Designing a minibinder against an iron-sulfur cluster assembly protein

The target is an iron-sulfur cluster assembly protein from Gammaproteobacteria.

Target sequence: MATVTEELVMETLNGIKDPELDHSLVELGLIREIDIDDDRVHVEVQLTTPHCPFAALIERNIREALMALDGVNQVTINRPCLGDA

Starting binder sequence: PPPNRRRPDGLSERDARRRDRLIYAAGQAVRLFPEDAKGYRDMVLEFVKEVDTMDEATAIMQEAVDNPDSPEIRRRAFERVKELHDRLMRARQ

Every structure described here, and every gain, loss or tie in binding, is computed rather than measured.

Candidate 1 makes the substitutions R19Q/R41K in the starting binder, our first baseline. Binder R19 hydrogen-bonds to the backbone of target G29, while R41 bonds to target E20 and H23 and rests against L21. Introducing R19Q/R41K keeps the predicted affinity about the same, so the baseline stays. Q19 only grazes the target and K41 loses the E20 bond, but binder R7 picks up the G29 backbone, which may compensate.

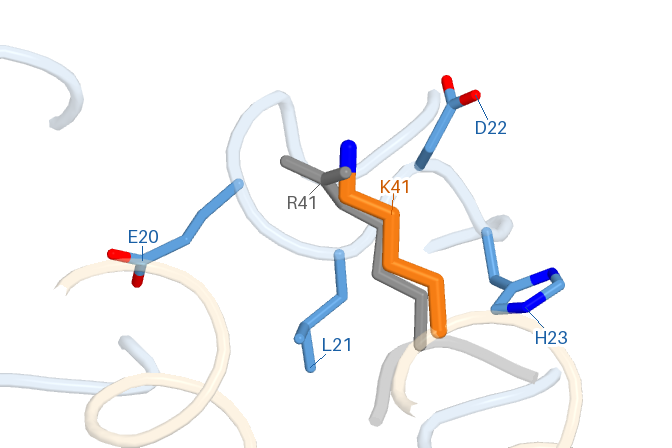
R41K beside target E20, L21, D22 and H23, with the old side chain gray, the new one orange and target residues blue. Dashes in these pictures mark polar contacts in a single prediction; the text counts only contacts that most of the models share.

Candidate 2 is R31M/L45M. Binder R31 forms a salt bridge with target E20, and L45 lies against target H23 and E27. With R31M/L45M, the binder's modelled hold on the target loosens, and the pair is dropped. M45 additionally reaches target L28, while M31 touches E20 without pairing with its charge. The lost salt bridge is a plausible cost.

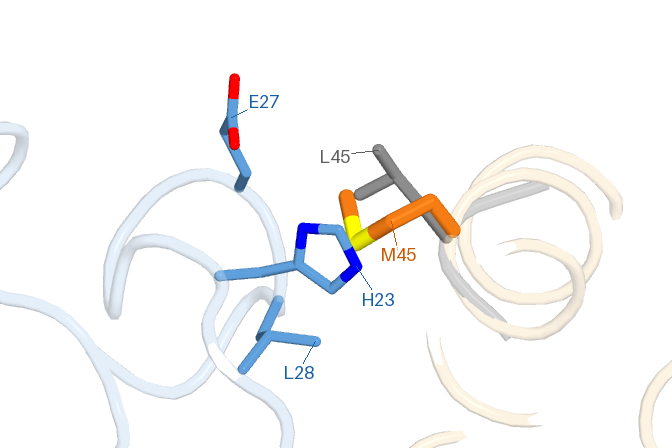
L45M beside target H23, E27 and L28.

Candidate 3 is A16F/L45I. Binder A16, in helix 1, has no steady partner, and L45, in helix 2, meets target H23 and E27. With A16F/L45I, predicted binding comes out stronger than for the baseline, and both substitutions are carried forward. F16 lies against target R32, I45 adds target L28, and binder R6 gains a backbone hydrogen bond with target I34. Extra buried surface probably helps, though neither substitution can be credited alone.

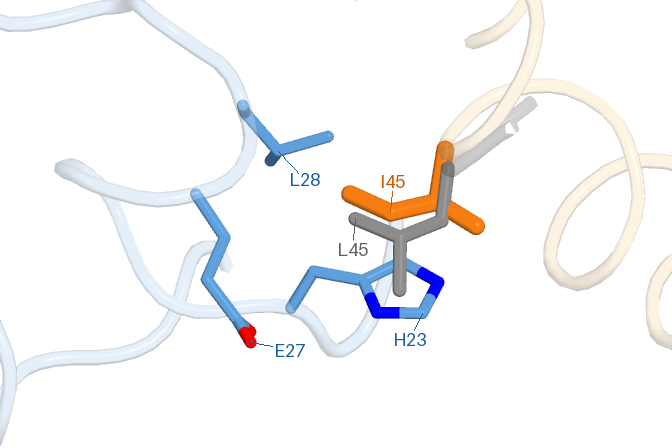
L45I beside target H23, E27 and L28.

Candidate 4 is P3R/P8F/D20I. In the binder's N-terminal loop, P3 has no lasting contact and P8 touches target M10 and I31; in helix 1, D20 meets target Q46 and L82. This set is worth a look, because it improves computed binding, and it becomes the baseline. F8 spreads across target E6, I31, E33 and I34, I20 keeps the aspartate's partners, and R3 finds none. The broad ring may help, as may removing a charge near a target leucine.

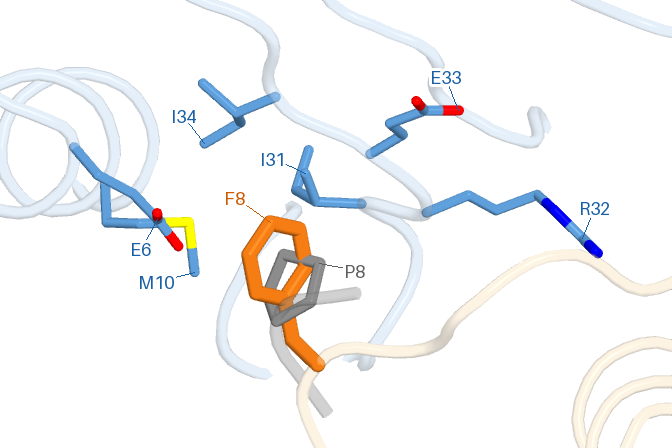
P8F among target E6, M10, I31, R32, E33 and I34.

Candidate 5 is R5A/R19E. Binder R5 forms salt bridges with E33 and E44 on the target's strands, and R19 bonds to the backbone of target G29. I'd call R5A/R19E a heavy loser for predicted binding, and it is discarded. The binder cannot be placed reliably, so there are no new contacts to interpret. Removing positive charges and adding a negative one probably suits this acidic target poorly.

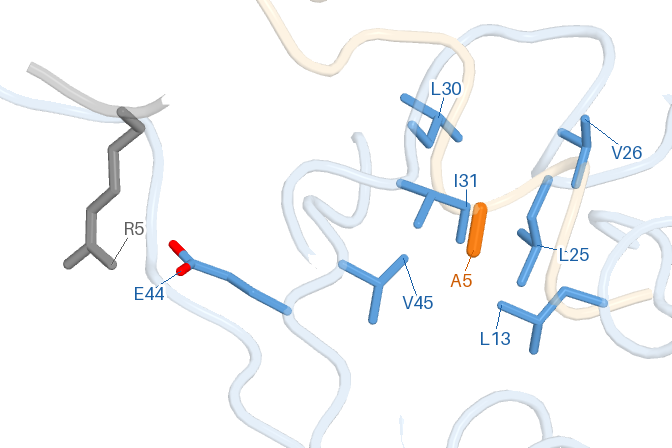
R5A laid onto the earlier design's pose, with target residues including L30, I31, E44 and V45.

Candidate 6 is G27H/V44F. Binder G27 only brushes target E20 and L21, and V44 scarcely reaches target H23. Introducing G27H/V44F raises the predicted affinity, giving a new baseline. H27 hydrogen-bonds to target D18, E20 and T48, while F44 covers target L21, H23 and L28. The larger side chains appear to fill unused space around this target loop, with a polar ring facing acids and a nonpolar ring facing leucines.

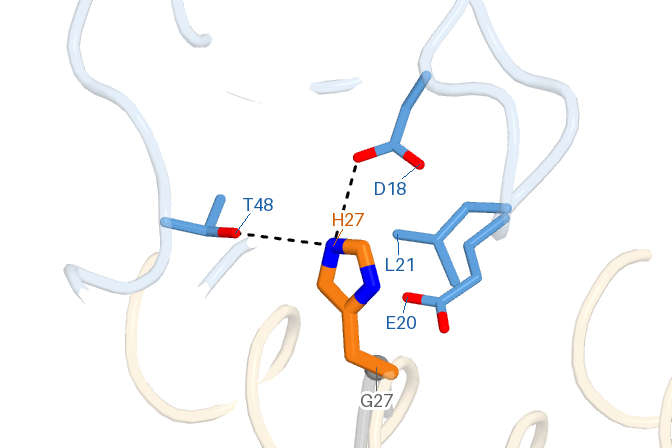
G27H beside target D18, E20, L21 and T48.

Candidate 7 is R19S/I45N. Binder R19 bonds to the backbone of target G29, and I45 sits against target H23, E27 and L28. With R19S/I45N, the computed hold loosens sharply, and the baseline stands. S19 has no steady contact, and N45 hydrogen-bonds to H23 but leaves E27 and L28. Since losing R19 is tolerated in candidate 1, the lost nonpolar contact at 45 is suspect, although serine may also be too short at 19.

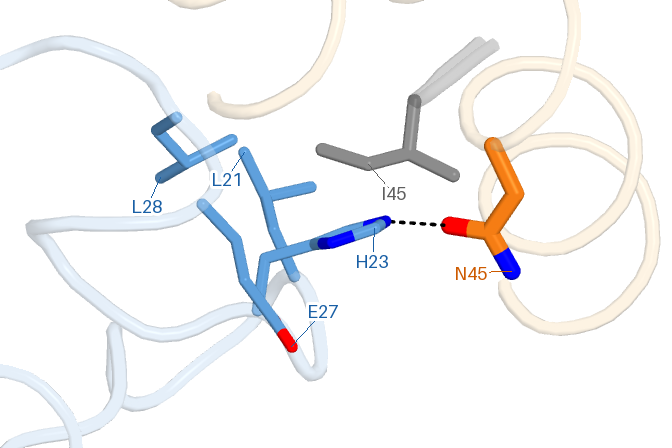
I45N beside target L21, H23, E27 and L28.

Candidate 8 is R5K/R17K/V48G. Binder R5 pairs with target E44 and lies against R32, R17 grazes target D84, and V48 touches target L28. With these substitutions, modelled binding comes out far weaker than for the baseline, and none is kept. K5 moves to target D35, K17 meets target L82, and G48 loses L28. Binder R41 and F44 also lose contacts, suggesting that glycine, a poor helix former, unsettles helix 2.

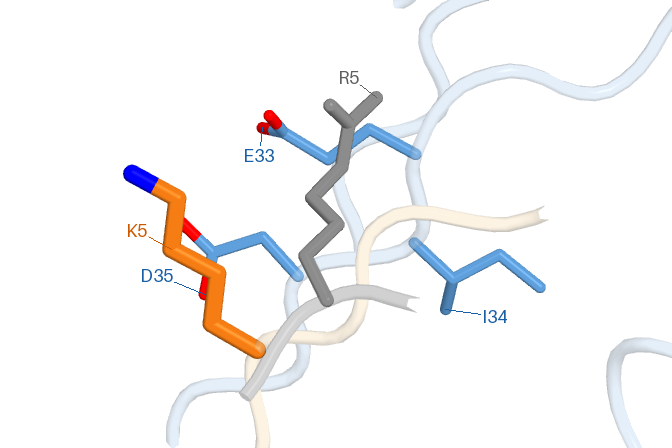
R5K near target E33, I34 and D35, with the old binder laid onto the new pose.

Candidate 9 is E13T/R31Q. Both binder residues form salt bridges from helix 1, E13 with target R32 and R31 with target E20. The pair is worth a look, because it greatly impairs predicted binding, leaving the baseline in place. T13 loses its partner and Q31 only skims E20. Together with candidate 2, this suggests that complementary charges matter, though R31 is never changed alone.

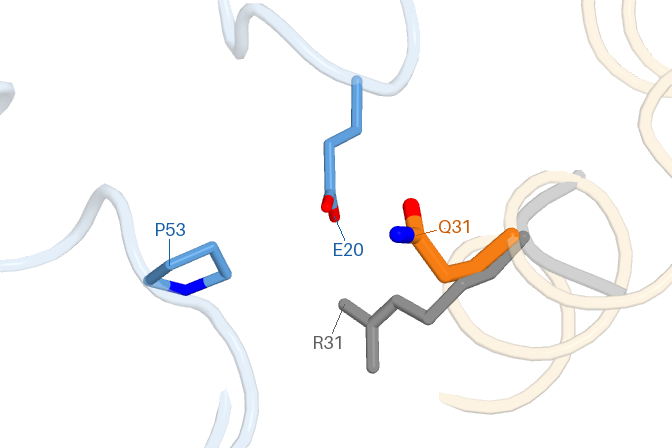
R31Q beside target E20 and P53.

Candidate 10 is H27R/V48R. Binder H27 hydrogen-bonds to target D18, E20 and T48, and V48 rests on target L28. I'd call H27R/V48R a loser for computed binding, so it is set aside. Yet R27 forms salt bridges with D18 and E20, and R48 bonds to the backbone of target E27. These local contacts do not explain the decline, though binder R5 does lose its bridge to target E44.

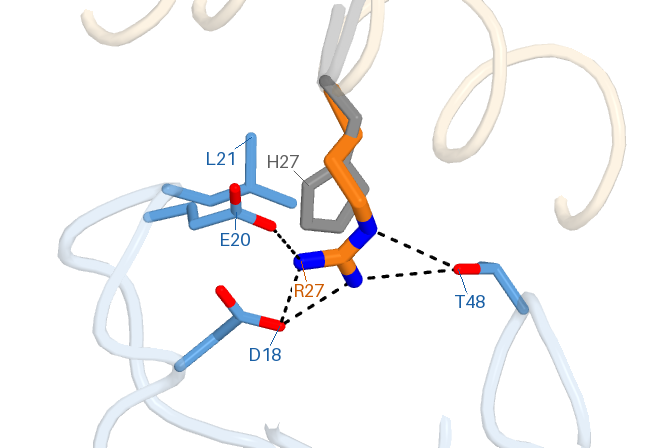
H27R beside target D18, E20, L21 and T48.

Candidate 11 is H27Y/R41W. Binder H27 bonds to target D18, E20 and T48, and R41 to target E20 and H23. Introducing H27Y/R41W lowers the expected affinity greatly, and the baseline is retained. Y27 bonds to target D18 and H51, while W41 lies on target L21 and H23 without hydrogen bonding. Binder F44 also leaves L21, so the bulky tryptophan may disturb the fit around this loop.

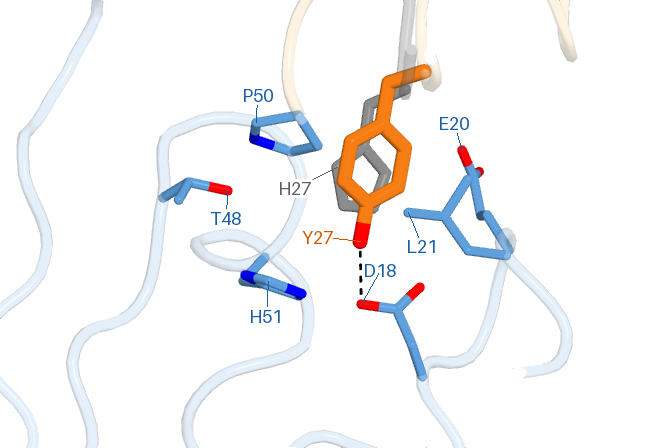
H27Y among target D18, E20, L21, T48, P50 and H51.

Candidate 12 is F8Y/I20V. Binder F8 nestles among target E6, M10 and I31 through I34, and I20 touches target Q46 and T48. With F8Y/I20V, the predicted hold loosens a great deal, and neither is adopted. Y8 hydrogen-bonds to E6 but leaves I31 and R32, while V20 no longer reaches T48. The hydroxyl may displace the ring and the shorter valine may leave a gap, so even conservative changes can be costly.

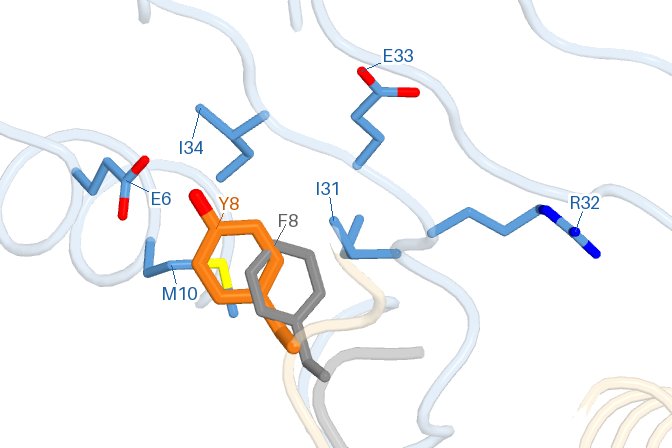
F8Y among target E6, M10, I31, R32, E33 and I34.

Candidate 13 is Y24N/H27F. Binder Y24 leans on target T49, and H27 bonds to target D18, E20 and T48. With Y24N/H27F, computed binding comes out about equal to the baseline, which stays. F27 contacts target D18, E20, L21, P50 and H51, and N24 takes over hydrogen bonding to T48. Wider ring contact and a polar neighbor may together replace what histidine provides.

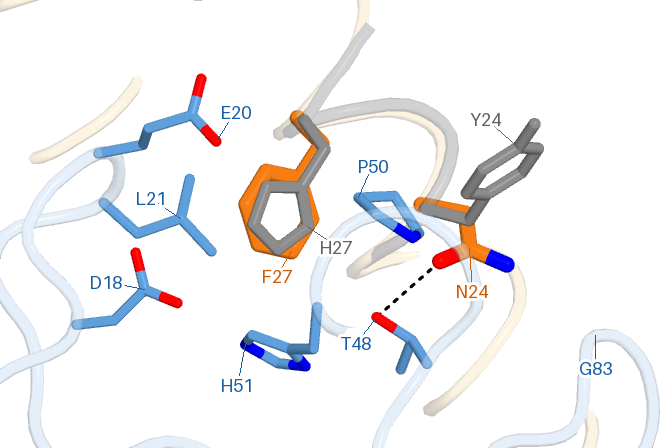
Y24N/H27F with target residues including D18, E20, L21, T48, P50 and H51.

Candidate 14 is I20D/F44V, restoring the starting residues at both positions. Binder I20 touches target Q46 and T48, and F44 covers target L21, H23 and L28. The reversal is worth a look, because it impairs modelled binding; it is not kept. D20 touches only target L82, and V44 has no steady partner. This supports a role for nonpolar bulk, without showing which position matters more.

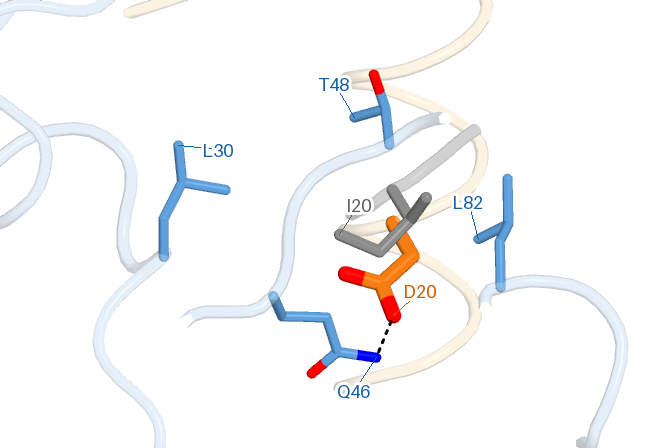
I20D beside target L30, Q46, T48 and L82.

Candidate 15 is I23E/V30F/I45Y. Binder I23 sits against target L28 and T48, V30 grazes target E20 and L21, and I45 meets target H23, E27 and L28. I'd call this set a severe loser for predicted binding, and the baseline holds. No dependable arrangement of the complex emerges. A charge buried beside L28, or crowding by the new rings, could be responsible.

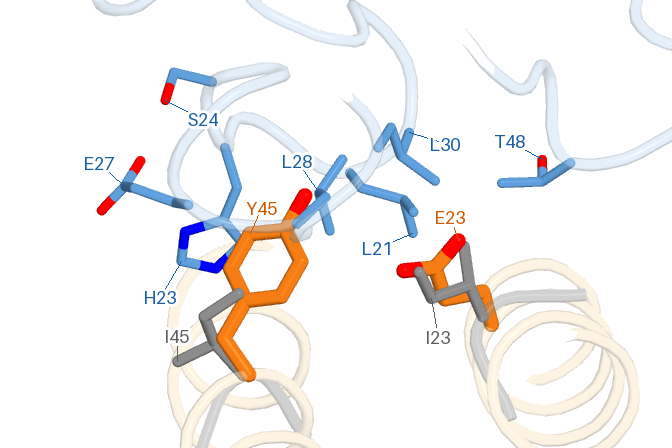
I23E/I45Y laid onto the earlier design's pose, with target residues including L21, H23, E27, L28 and T48.

Candidate 16 is R5K/R7K/R41I. Binder R5 pairs with target E44, both R5 and R7 sit near the like-charged target R32, and R41 bonds to target E20 and H23. Introducing R5K/R7K/R41I lowers the predicted affinity, so it is dropped. The lysines turn to target E33, I41 keeps only target L21, and binder F44 loses its contacts. Any relief of repulsion seems outweighed by the losses along helix 2.

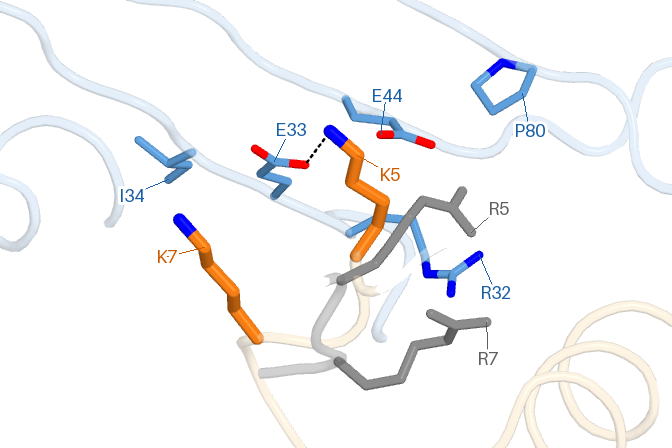
R5K/R7K near target R32, E33, I34, E44 and P80.

The best design overall is candidate 6, carrying P3R/P8F/A16F/D20I/G27H/V44F/L45I. It is predicted to bind far better than the start, and its interface is modelled with confidence.

Final binder sequence: PPRNRRRFDGLSERDFRRRIRLIYAAHQAVRLFPEDAKGYRDMFIEFVKEVDTMDEATAIMQEAVDNPDSPEIRRRAFERVKELHDRLMRARQ

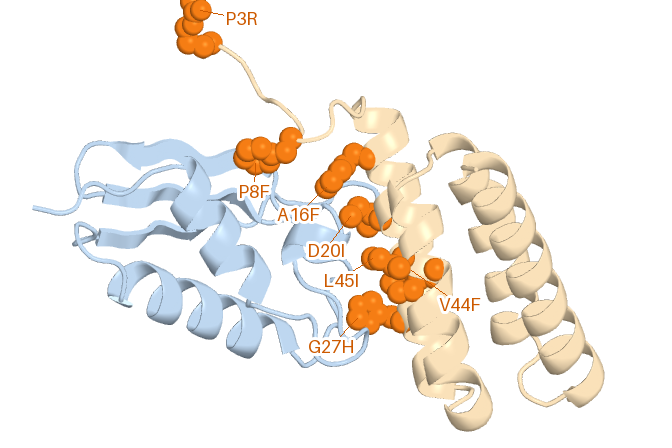
The whole final complex, with the target pale blue, the binder pale orange and side chains that differ from the start as orange spheres.

What does this target want? Because substitutions come in groups, each preference is an inference. The predictions favor nonpolar binder side chains at several sites: F8 between target M10 and I34, F16 against target R32, I20 and I23 near target T48, and F44, I45 and V48 around target L28. At binder position 27 they favor histidine facing target D18 and E20, with phenylalanine comparable when accompanied by N24.

They also favor complementary polar partners: binder R31 for target E20, binder E13 for target R32, and a long, positive arginine or lysine at binder position 41 beside the target's E20 to H23 loop. They disfavor combinations that strip those charges, put acids at binder positions 19, 20 or 23, or shrink or polarize the nonpolar contacts. Added hydrogen bonds and salt bridges do not by themselves ensure better predicted binding when existing contacts are lost.